# A minibinder against a Hyphomicrobiales ribbon-helix-helix protein

The target was a putative DNA-binding ribbon-helix-helix protein from Hyphomicrobiales.

Target sequence: MGRYLDEHDLHRFAKESRSIRIAGHATSIRLEAVFWEILERLAAAEGVSIAKLVTTLQEEAVEALDGAVNLASVLRTVCVLRQRERPPAPPESPGAS

Starting binder: PSEIEEYIEKYKREVGEEAAQHIADYLNSEEGRAMSSAEIREYFKTLYRNNGVPAEKYPFLDQ

The two are predicted to dock like this:
């Protein structure tokens, strides 16, 4: 019964830490490998480094969520929100254009 | 063991060895070595918060 977990996906559960400089200090953020994969793709799509993406997201989250931010939670949440690759509106029925 | 070494060891146990190594490397840099004790405590509080560690896990930083 491997409906939700597949053997080839197990490496994506591994926790990886990356050192990112934010506001003049090195910050180490620990996320599961799958989230780093998604953040890398998002950064590439935006034409920025992963460090720049993370810094921008931290700044936006502090402003939007009233300070005191769990950055790892913000990054995981953005990965889920941006996982969909559906920028154009889908057609309402087959053959409609 | 110094105050800093103790903080790094506690961080390693709570967040992980890889993360703790990154912090140790930073604290051993020129910028890290210039930090006061108060600055180091605030730095670790930020590190814990950024990784979702609840505040009750690091009361020893409230000196």
């Amino acid at each position: 019964m491997g409906r939700y977990l597949d053997e080839h996906d197990l490496h994506r559960f591994a926790k990886e830490s990356r050192s990112i400089r934010i506001a003049g200090h090195a910050t180490s953020i620990r996320l599961e490998a799958v989230f780093w994969e998604i953040l890398e793709r998002l950064a590439a799509a935006e034409g920025v480094s992963i460090a720049k993406l993370v810094t921008t997201l931290q700044e936006e989250a502090v402003e939007a969520l009233d300070g005191a931010v769990n950055l790892a939670s913000v990054l995981r949440t953005v990965c889920v929100l941006r996982q969909r690759e559906r920028p154009p509106a889908p057609p309402e029925s087959p053959g409609a254009s | 063991p110094s105050e800093i070494e103790e903080y790094i060891e506690k961080y390693k146990r709570e967040v992980g060895e890889e993360a703790a190594q990154h912090i140790a490397d930073y604290l051993n840099s020129e910028e890290g070595r210039a930090m006061s004790s108060a600055e180091i405590r605030e730095y670790f509080k930020t590190l814990y918060r950024n990784n979702g560690v609840p505040a009750e896990k690091y009361p020893f930083l409230d000196q």

All structures and binding outcomes here are computer predictions, not measurements.

## Binder helices 2 and 4 along the target's strands

The first mutant, V15D, H22S, M35T and R49Y, was predicted to bind more poorly than the starting design. Binder H22 had lain across target S17, R18, S19 and S28, hydrogen-bonding to the last, and serine probably covered too little of that surface. The substitutions also replaced V15, against target R30, R49, against target A68, and M35, which grazed target H25. The mutant could not be placed reliably, so its contacts were unknown.

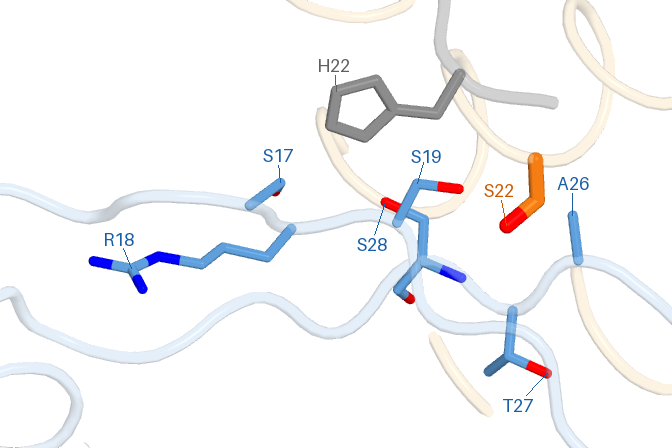
Binder H22S overlaid on the earlier pose near target S17, R18, S19 and S28, with the old side chain gray, the new one orange and target residues blue. Each close-up shows one of several predicted models, with close polar atoms joined by dashes; the text follows the consensus of the predictions, so the two can differ.

Y26M, L47R and R49K together lowered the predicted affinity. Binder Y26 had rested against target H25 and A26 and hydrogen-bonded to H25, a bond methionine is poorly equipped to make. Arginine also brought a charge to where L47 had met target T27. Either could explain why no convincing complex emerged.

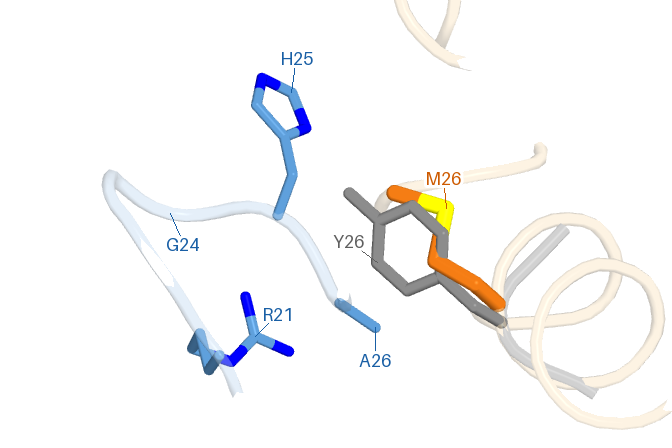
Binder Y26M overlaid on the earlier pose near target R21, H25 and A26.

With I23T, Y26L, L47V and R49K swapped in, the binder came out weaker in the prediction. Leucine could not supply the tyrosine's hydrogen bond to target H25, while threonine and valine offered less hydrocarbon to target S28 and T27, respectively. The binding mode was uncertain, so these explanations remain inferences.

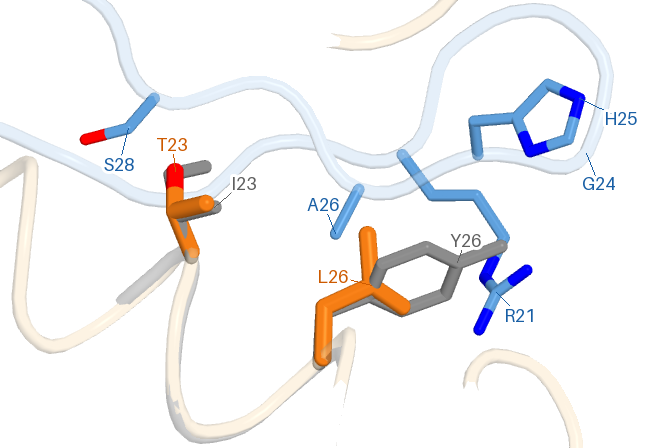
Binder Y26L and I23T overlaid on the earlier pose near target H25, A26 and S28.

The Y11R, G16Y, Y26E and R49F mutant was expected to lose affinity. Binder Y11 and G16 had only brushed target S28 and R30, but arginine may have disturbed helix 1, and tyrosine may have strained the loop where glycine had been. The rings and charges at 26 and 49 changed too, and without a dependable structure I could not separate the effects.

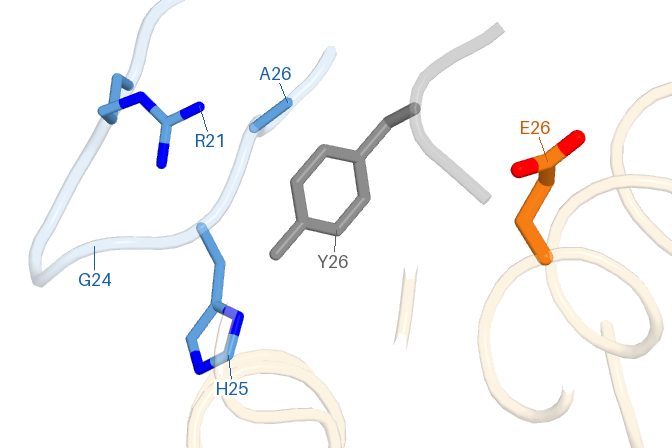
Binder Y26E overlaid on the earlier pose near target R21, H25 and A26.

Set against the running best, Y11I, E31V, L47F and R49K gave weaker predicted binding. Valine could not keep binder E31's salt bridge to target R21, and phenylalanine may have been too bulky beside target T27. No trustworthy pose was found, and the starting design remained the running best.

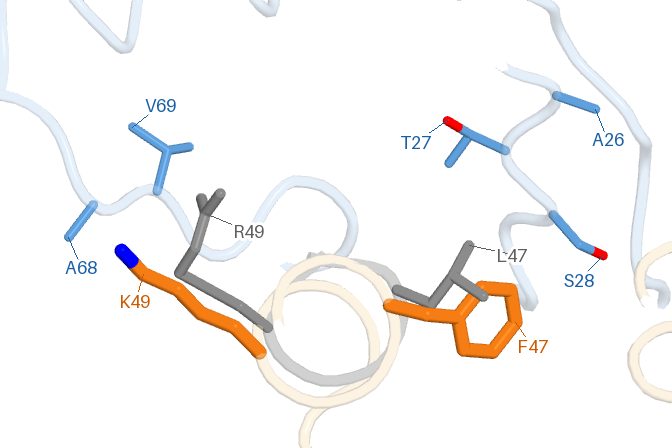
Binder L47F and R49K overlaid on the earlier pose near target T27, S28 and A68.

## The target surface around S28 and L71

The prediction for A19S, H22I, R49E and N50F suggested far better binding. Binder N50 had touched target T27 and L71. Phenylalanine kept those contacts and the backbone hydrogen bonds to target L71 and A72, and also reached target I22, I29 and Q58, a largely hydrophobic site that should suit an aromatic ring. Binder A19 had hardly met target S17 and S28, whereas serine hydrogen-bonded to both.

Binder I22 covered the same four residues as the histidine, without its hydrogen bond. E49 gave up the contact with target A68 and only skimmed V69, N70 and L71, and binder G52 lost its backbone bond to target N70. F50 and S19 looked the likeliest contributors, though neither was tested alone. All four substitutions were carried forward.

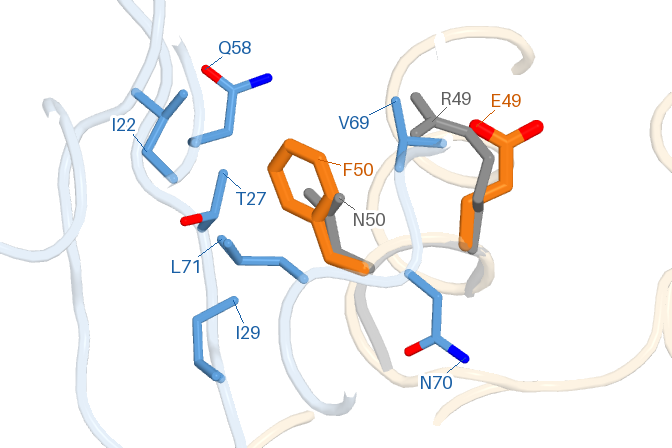
Binder N50F and R49E near target I22, T27, I29, Q58, V69, N70 and L71.

V15W, G16E, E18S and I22T sharply lowered the predicted affinity, leaving no credible pose. Binder E18 had hydrogen-bonded to the backbone of target S17, which serine was probably too short to reach. Threonine offered less nonpolar cover than binder I22, and tryptophan may have crowded target R30, where V15 made a backbone hydrogen bond.

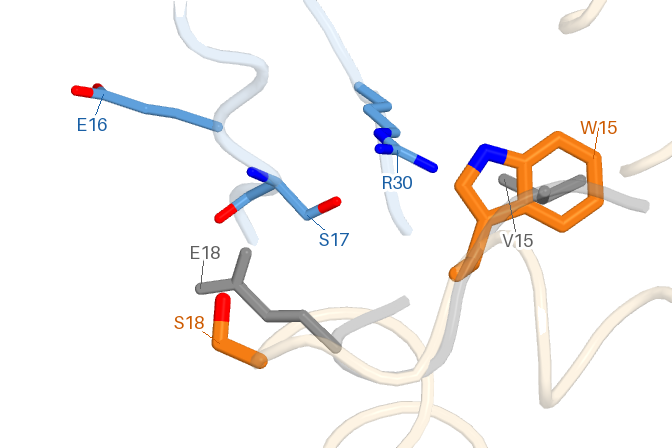
Binder V15W and E18S overlaid on the earlier pose near target E16, S17 and R30.

Swapping in V15F, S19P and F60G left a much weaker binder, as modelled. Proline removed the hydroxyl that bonded to target S17 and S28 and may have distorted helix 2. Position 15 again put a ring near target R30. Binder F60 had no lasting target contact, so any effect there was presumably indirect. The resulting arrangement was unreliable.

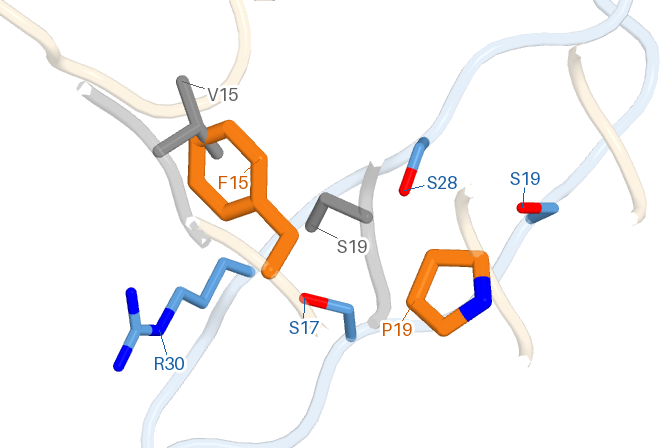
Binder S19P and V15F near target S17, S19, S28 and R30.

The V15Y, I22Y and E31Q mutant was predicted to lose a great deal of affinity. Tyrosines may have been too large for the places binder V15 and I22 occupied against the target's strands, and neutral glutamine could not preserve the salt bridge to target R21. The model did not settle on a complex.

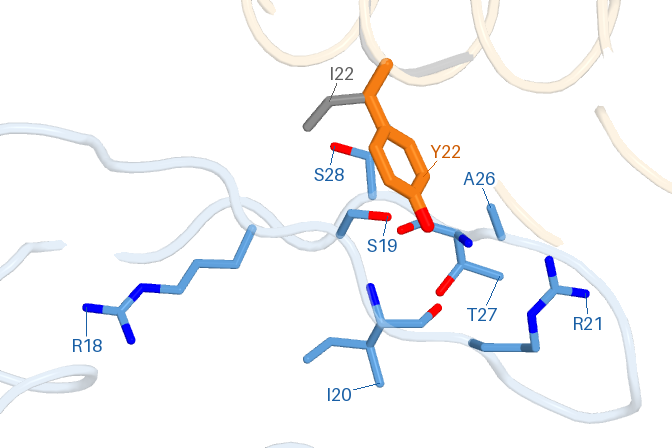
Binder I22Y overlaid on the earlier pose near target R18, S19 and S28.

E18S, S19H, L47E and F50Q were far weaker than the running best in predicted binding. Glutamine put a polar amide where binder F50 had met target I22, I29 and L71, and glutamate put a charge beside target T27. The substitutions at 18 and 19 also replaced both hydrogen-bonding partners of target S17. No well-defined pose remained.

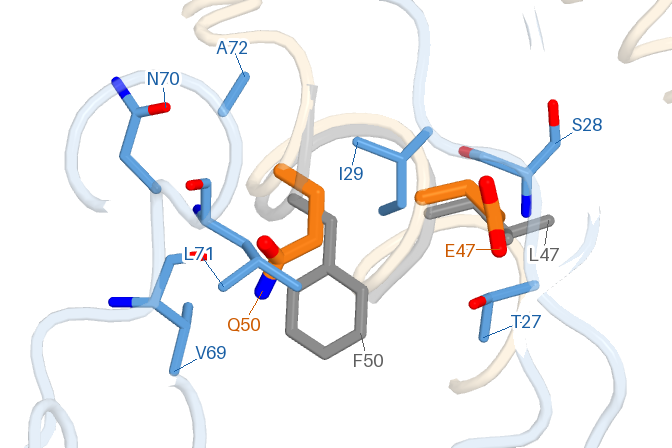
Binder F50Q and L47E overlaid on the earlier pose near target T27, I29 and L71.

## Target H25, T27 and their neighbors

Modelling Y11M, M35F, Y43A and E49Q suggested much poorer binding, with the binder's placement uncertain. Binder Y43 had leaned on target H25 and hydrogen-bonded to the backbone of A26, and alanine's methyl could replace neither interaction. M35 also lay against target H25 in the running best, so two supports for that histidine changed at once. Y11 and E49 had made only glancing contacts.

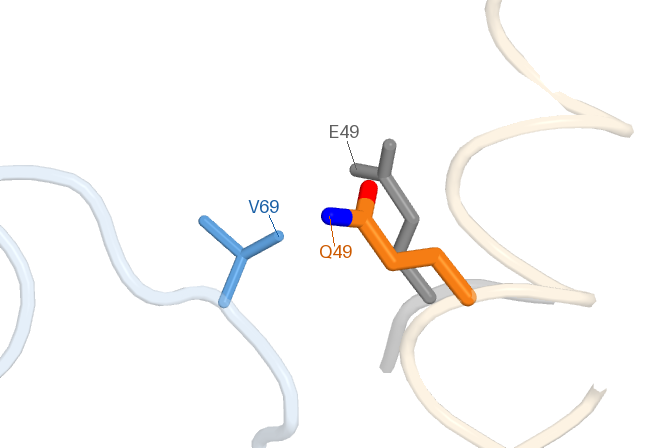
Binder E49Q overlaid on the earlier pose near target V69.

S19A, I22H, I23A and F50N cut the predicted affinity steeply, and no reliable complex was found. Three were reversions, giving up the serine's hydrogen bonds and the phenylalanine's broad contact, while I23A trimmed a side chain that had met target S28. Binder E49 was retained and evidently could not sustain the earlier gain in this setting.

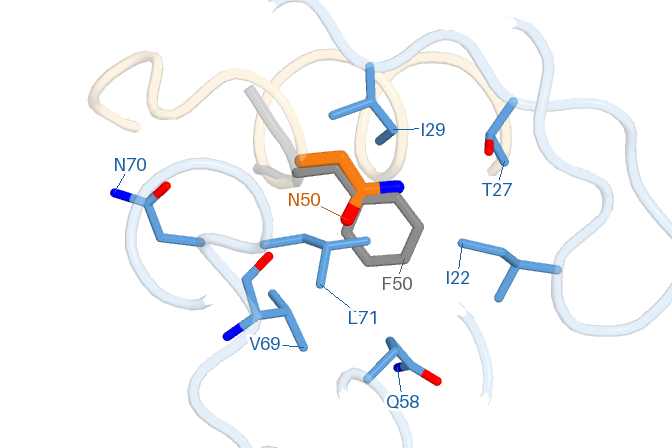
Binder F50N overlaid on the earlier pose near target I22, T27, I29, Q58 and L71.

With E31D, Y43F, E49R and F50Y, the binder was modelled as far weaker. Y43F removed the hydroxyl that could bond to target A26, F50Y added one in mostly nonpolar surroundings, and E31D shortened the reach to target R21. E49R restored the original positive charge. Even modest changes may matter here, but the pose was too uncertain to show which did.

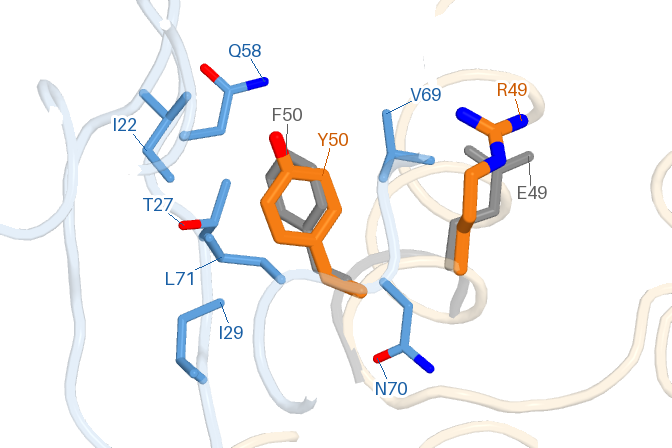
Binder F50Y and E49R overlaid on the earlier pose near target I22, I29, Q58, V69 and L71.

The E30P, T46M and L47N mutant gained predicted affinity. Binder L47 had simply rested against target T27. Asparagine kept that contact and added a hydrogen bond to the backbone of target S28, a natural partner for an amide. Methionine at 46 reached target H25 and T27, where threonine had made no sustained contact. Position 30 stayed off the interface, and binder I23 loosened from target S28. The new contacts plausibly outweighed that loss, and this became the running best.

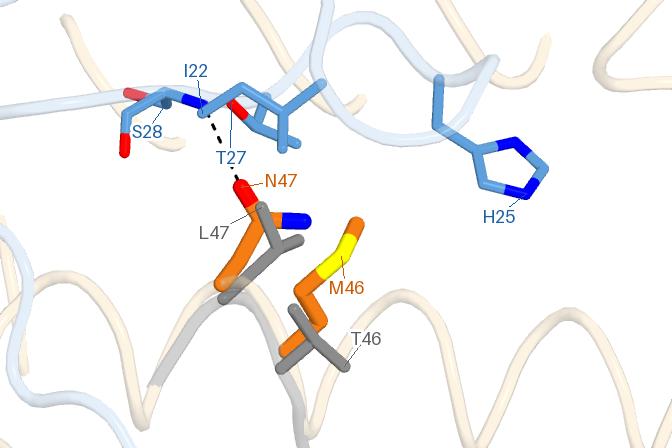
Binder L47N and T46M near target I22, H25, T27 and S28.

## The end of binder helix 4 and the target's R21 side

I22R, M35S and N51P were computed to bind far more weakly than the running best. Binder N51 had hydrogen-bonded to the backbone at target S28 and R30, and proline both lacks that amide and disrupts helices. Arginine at 22 brought positive charge near target R18, while serine at 35 probably fell short of target H25. No pose could be trusted.

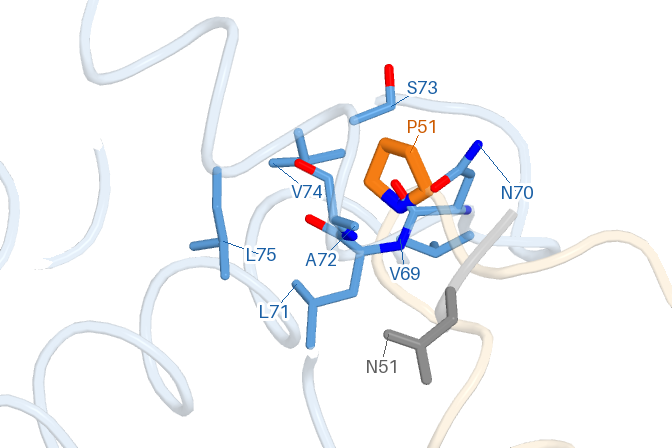
Binder N51P overlaid on the earlier pose near target N70, L71, A72 and L75.

The calculation for E18N, Y43F, F50Y and N51T pointed to much poorer binding and an ill-defined complex. The two aromatic substitutions recurred, again in company. Shorter side chains at 18 and 51 may also have missed the backbone of target S17, S28 and R30.

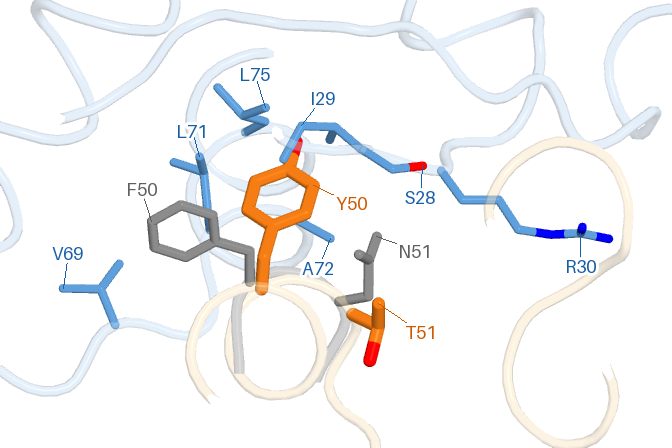
Binder F50Y and N51T overlaid on the earlier pose near target S28, I29, R30 and L71.

S2T, I23L, Y26E and E42A raised the predicted affinity. Glutamate at 26 kept the tyrosine's contacts with target H25 and A26, including the hydrogen bond to H25, and added a salt bridge to R21 and a bond to the A26 backbone. Leucine at 23 restored firm contact with target S28, while positions 2 and 42 stayed clear of the target.

Elsewhere, binder E31 lost its bridge to target R21, M46 lost its contacts with H25 and T27, and E49 settled against A68. Y26E had earlier appeared in a losing mutant, so its value probably depended on the accompanying residues. All four substitutions entered the running best.

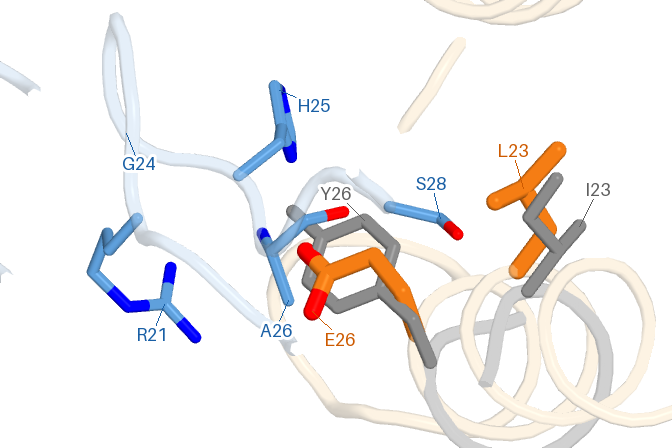
Binder Y26E and I23L near target R21, H25, A26 and S28.

Swapping in V15R, E26T and F50V gave a far weaker predicted binder with a shifted pose. Valine at 50 kept the backbone bonds and still touched target I29 and L71, but no longer reached I22, T27 or Q58. Threonine at 26 lost the salt bridge and hydrogen bonds, only grazing target A26. Arginine at 15 kept its backbone bond to target R30 but lay against that like-charged side chain, and binder E49 left target A68.

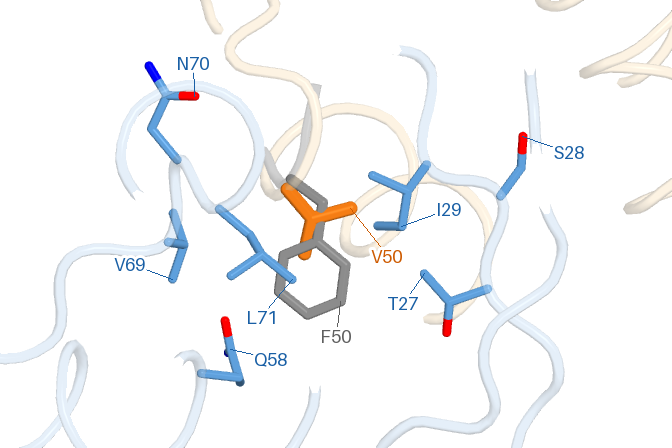
Binder F50V near target T27, I29, Q58 and L71.

The Y11W, E18K, L23I and N51G mutant was expected to lose much of its affinity and had no dependable pose. Glycine removed the amide that bonded to the backbone of target S28 and R30, and lysine replaced the carboxylate that bonded to target S17. L23I undid the firmer fit against target S28, while the effect of tryptophan at the peripheral position 11 was unclear.

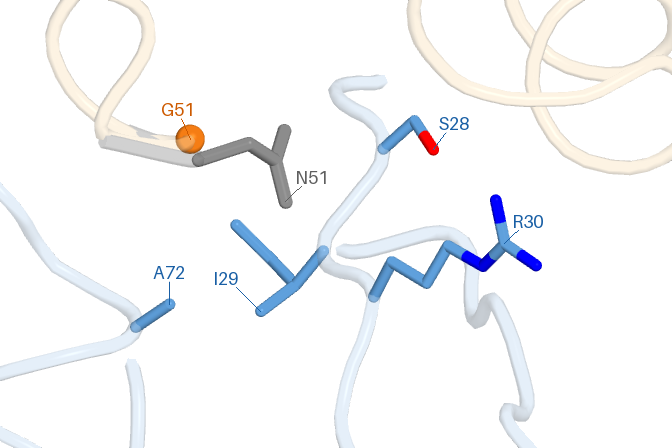
Binder N51G overlaid on the earlier pose near target S28, I29 and R30.

## What this target wants from a binder

The best design carried S2T, A19S, H22I, I23L, Y26E, E30P, E42A, T46M, L47N, R49E and N50F. It was predicted to bind far better than the start, with a confidently modelled interface.

Final binder: PTEIEEYIEKYKREVGEESAQILADELNSPEGRAMSSAEIRAYFKMNYEFNGVPAEKYPFLDQ

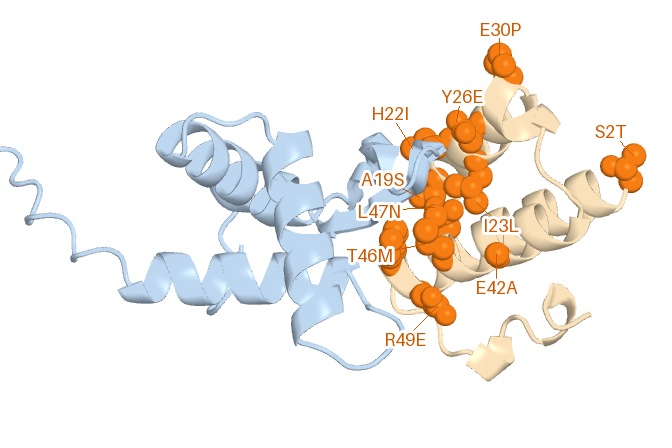
The whole final complex, with the target pale blue, the binder pale orange and the side chains that differ from the start as orange spheres.

The predictions favored a phenylalanine at binder position 50, against target I22, T27, I29, Q58 and L71, with its backbone bonded to L71 and A72. Along the target's strands they favored hydrogen-bonding side chains: E18 to the backbone of target S17, S19 to the target's S17 and S28, Y43 to the A26 backbone, and N47 and N51 to the backbone around S28 and R30. An acid at binder 26 served target R21, H25 and A26 together. Moderate-sized nonpolar residues completed the surface, with binder V15 near target R30, I22 and L23 over S28, and M35 against H25.

They disfavored mutants with smaller or more polar residues at binder 50, rings or charges at 15, prolines at 19 or 51, or the loss of the hydrogen-bonding groups at 18, 43 and 51. Every mutant combined several substitutions, so these preferences are inferred from combinations and were not established one position at a time.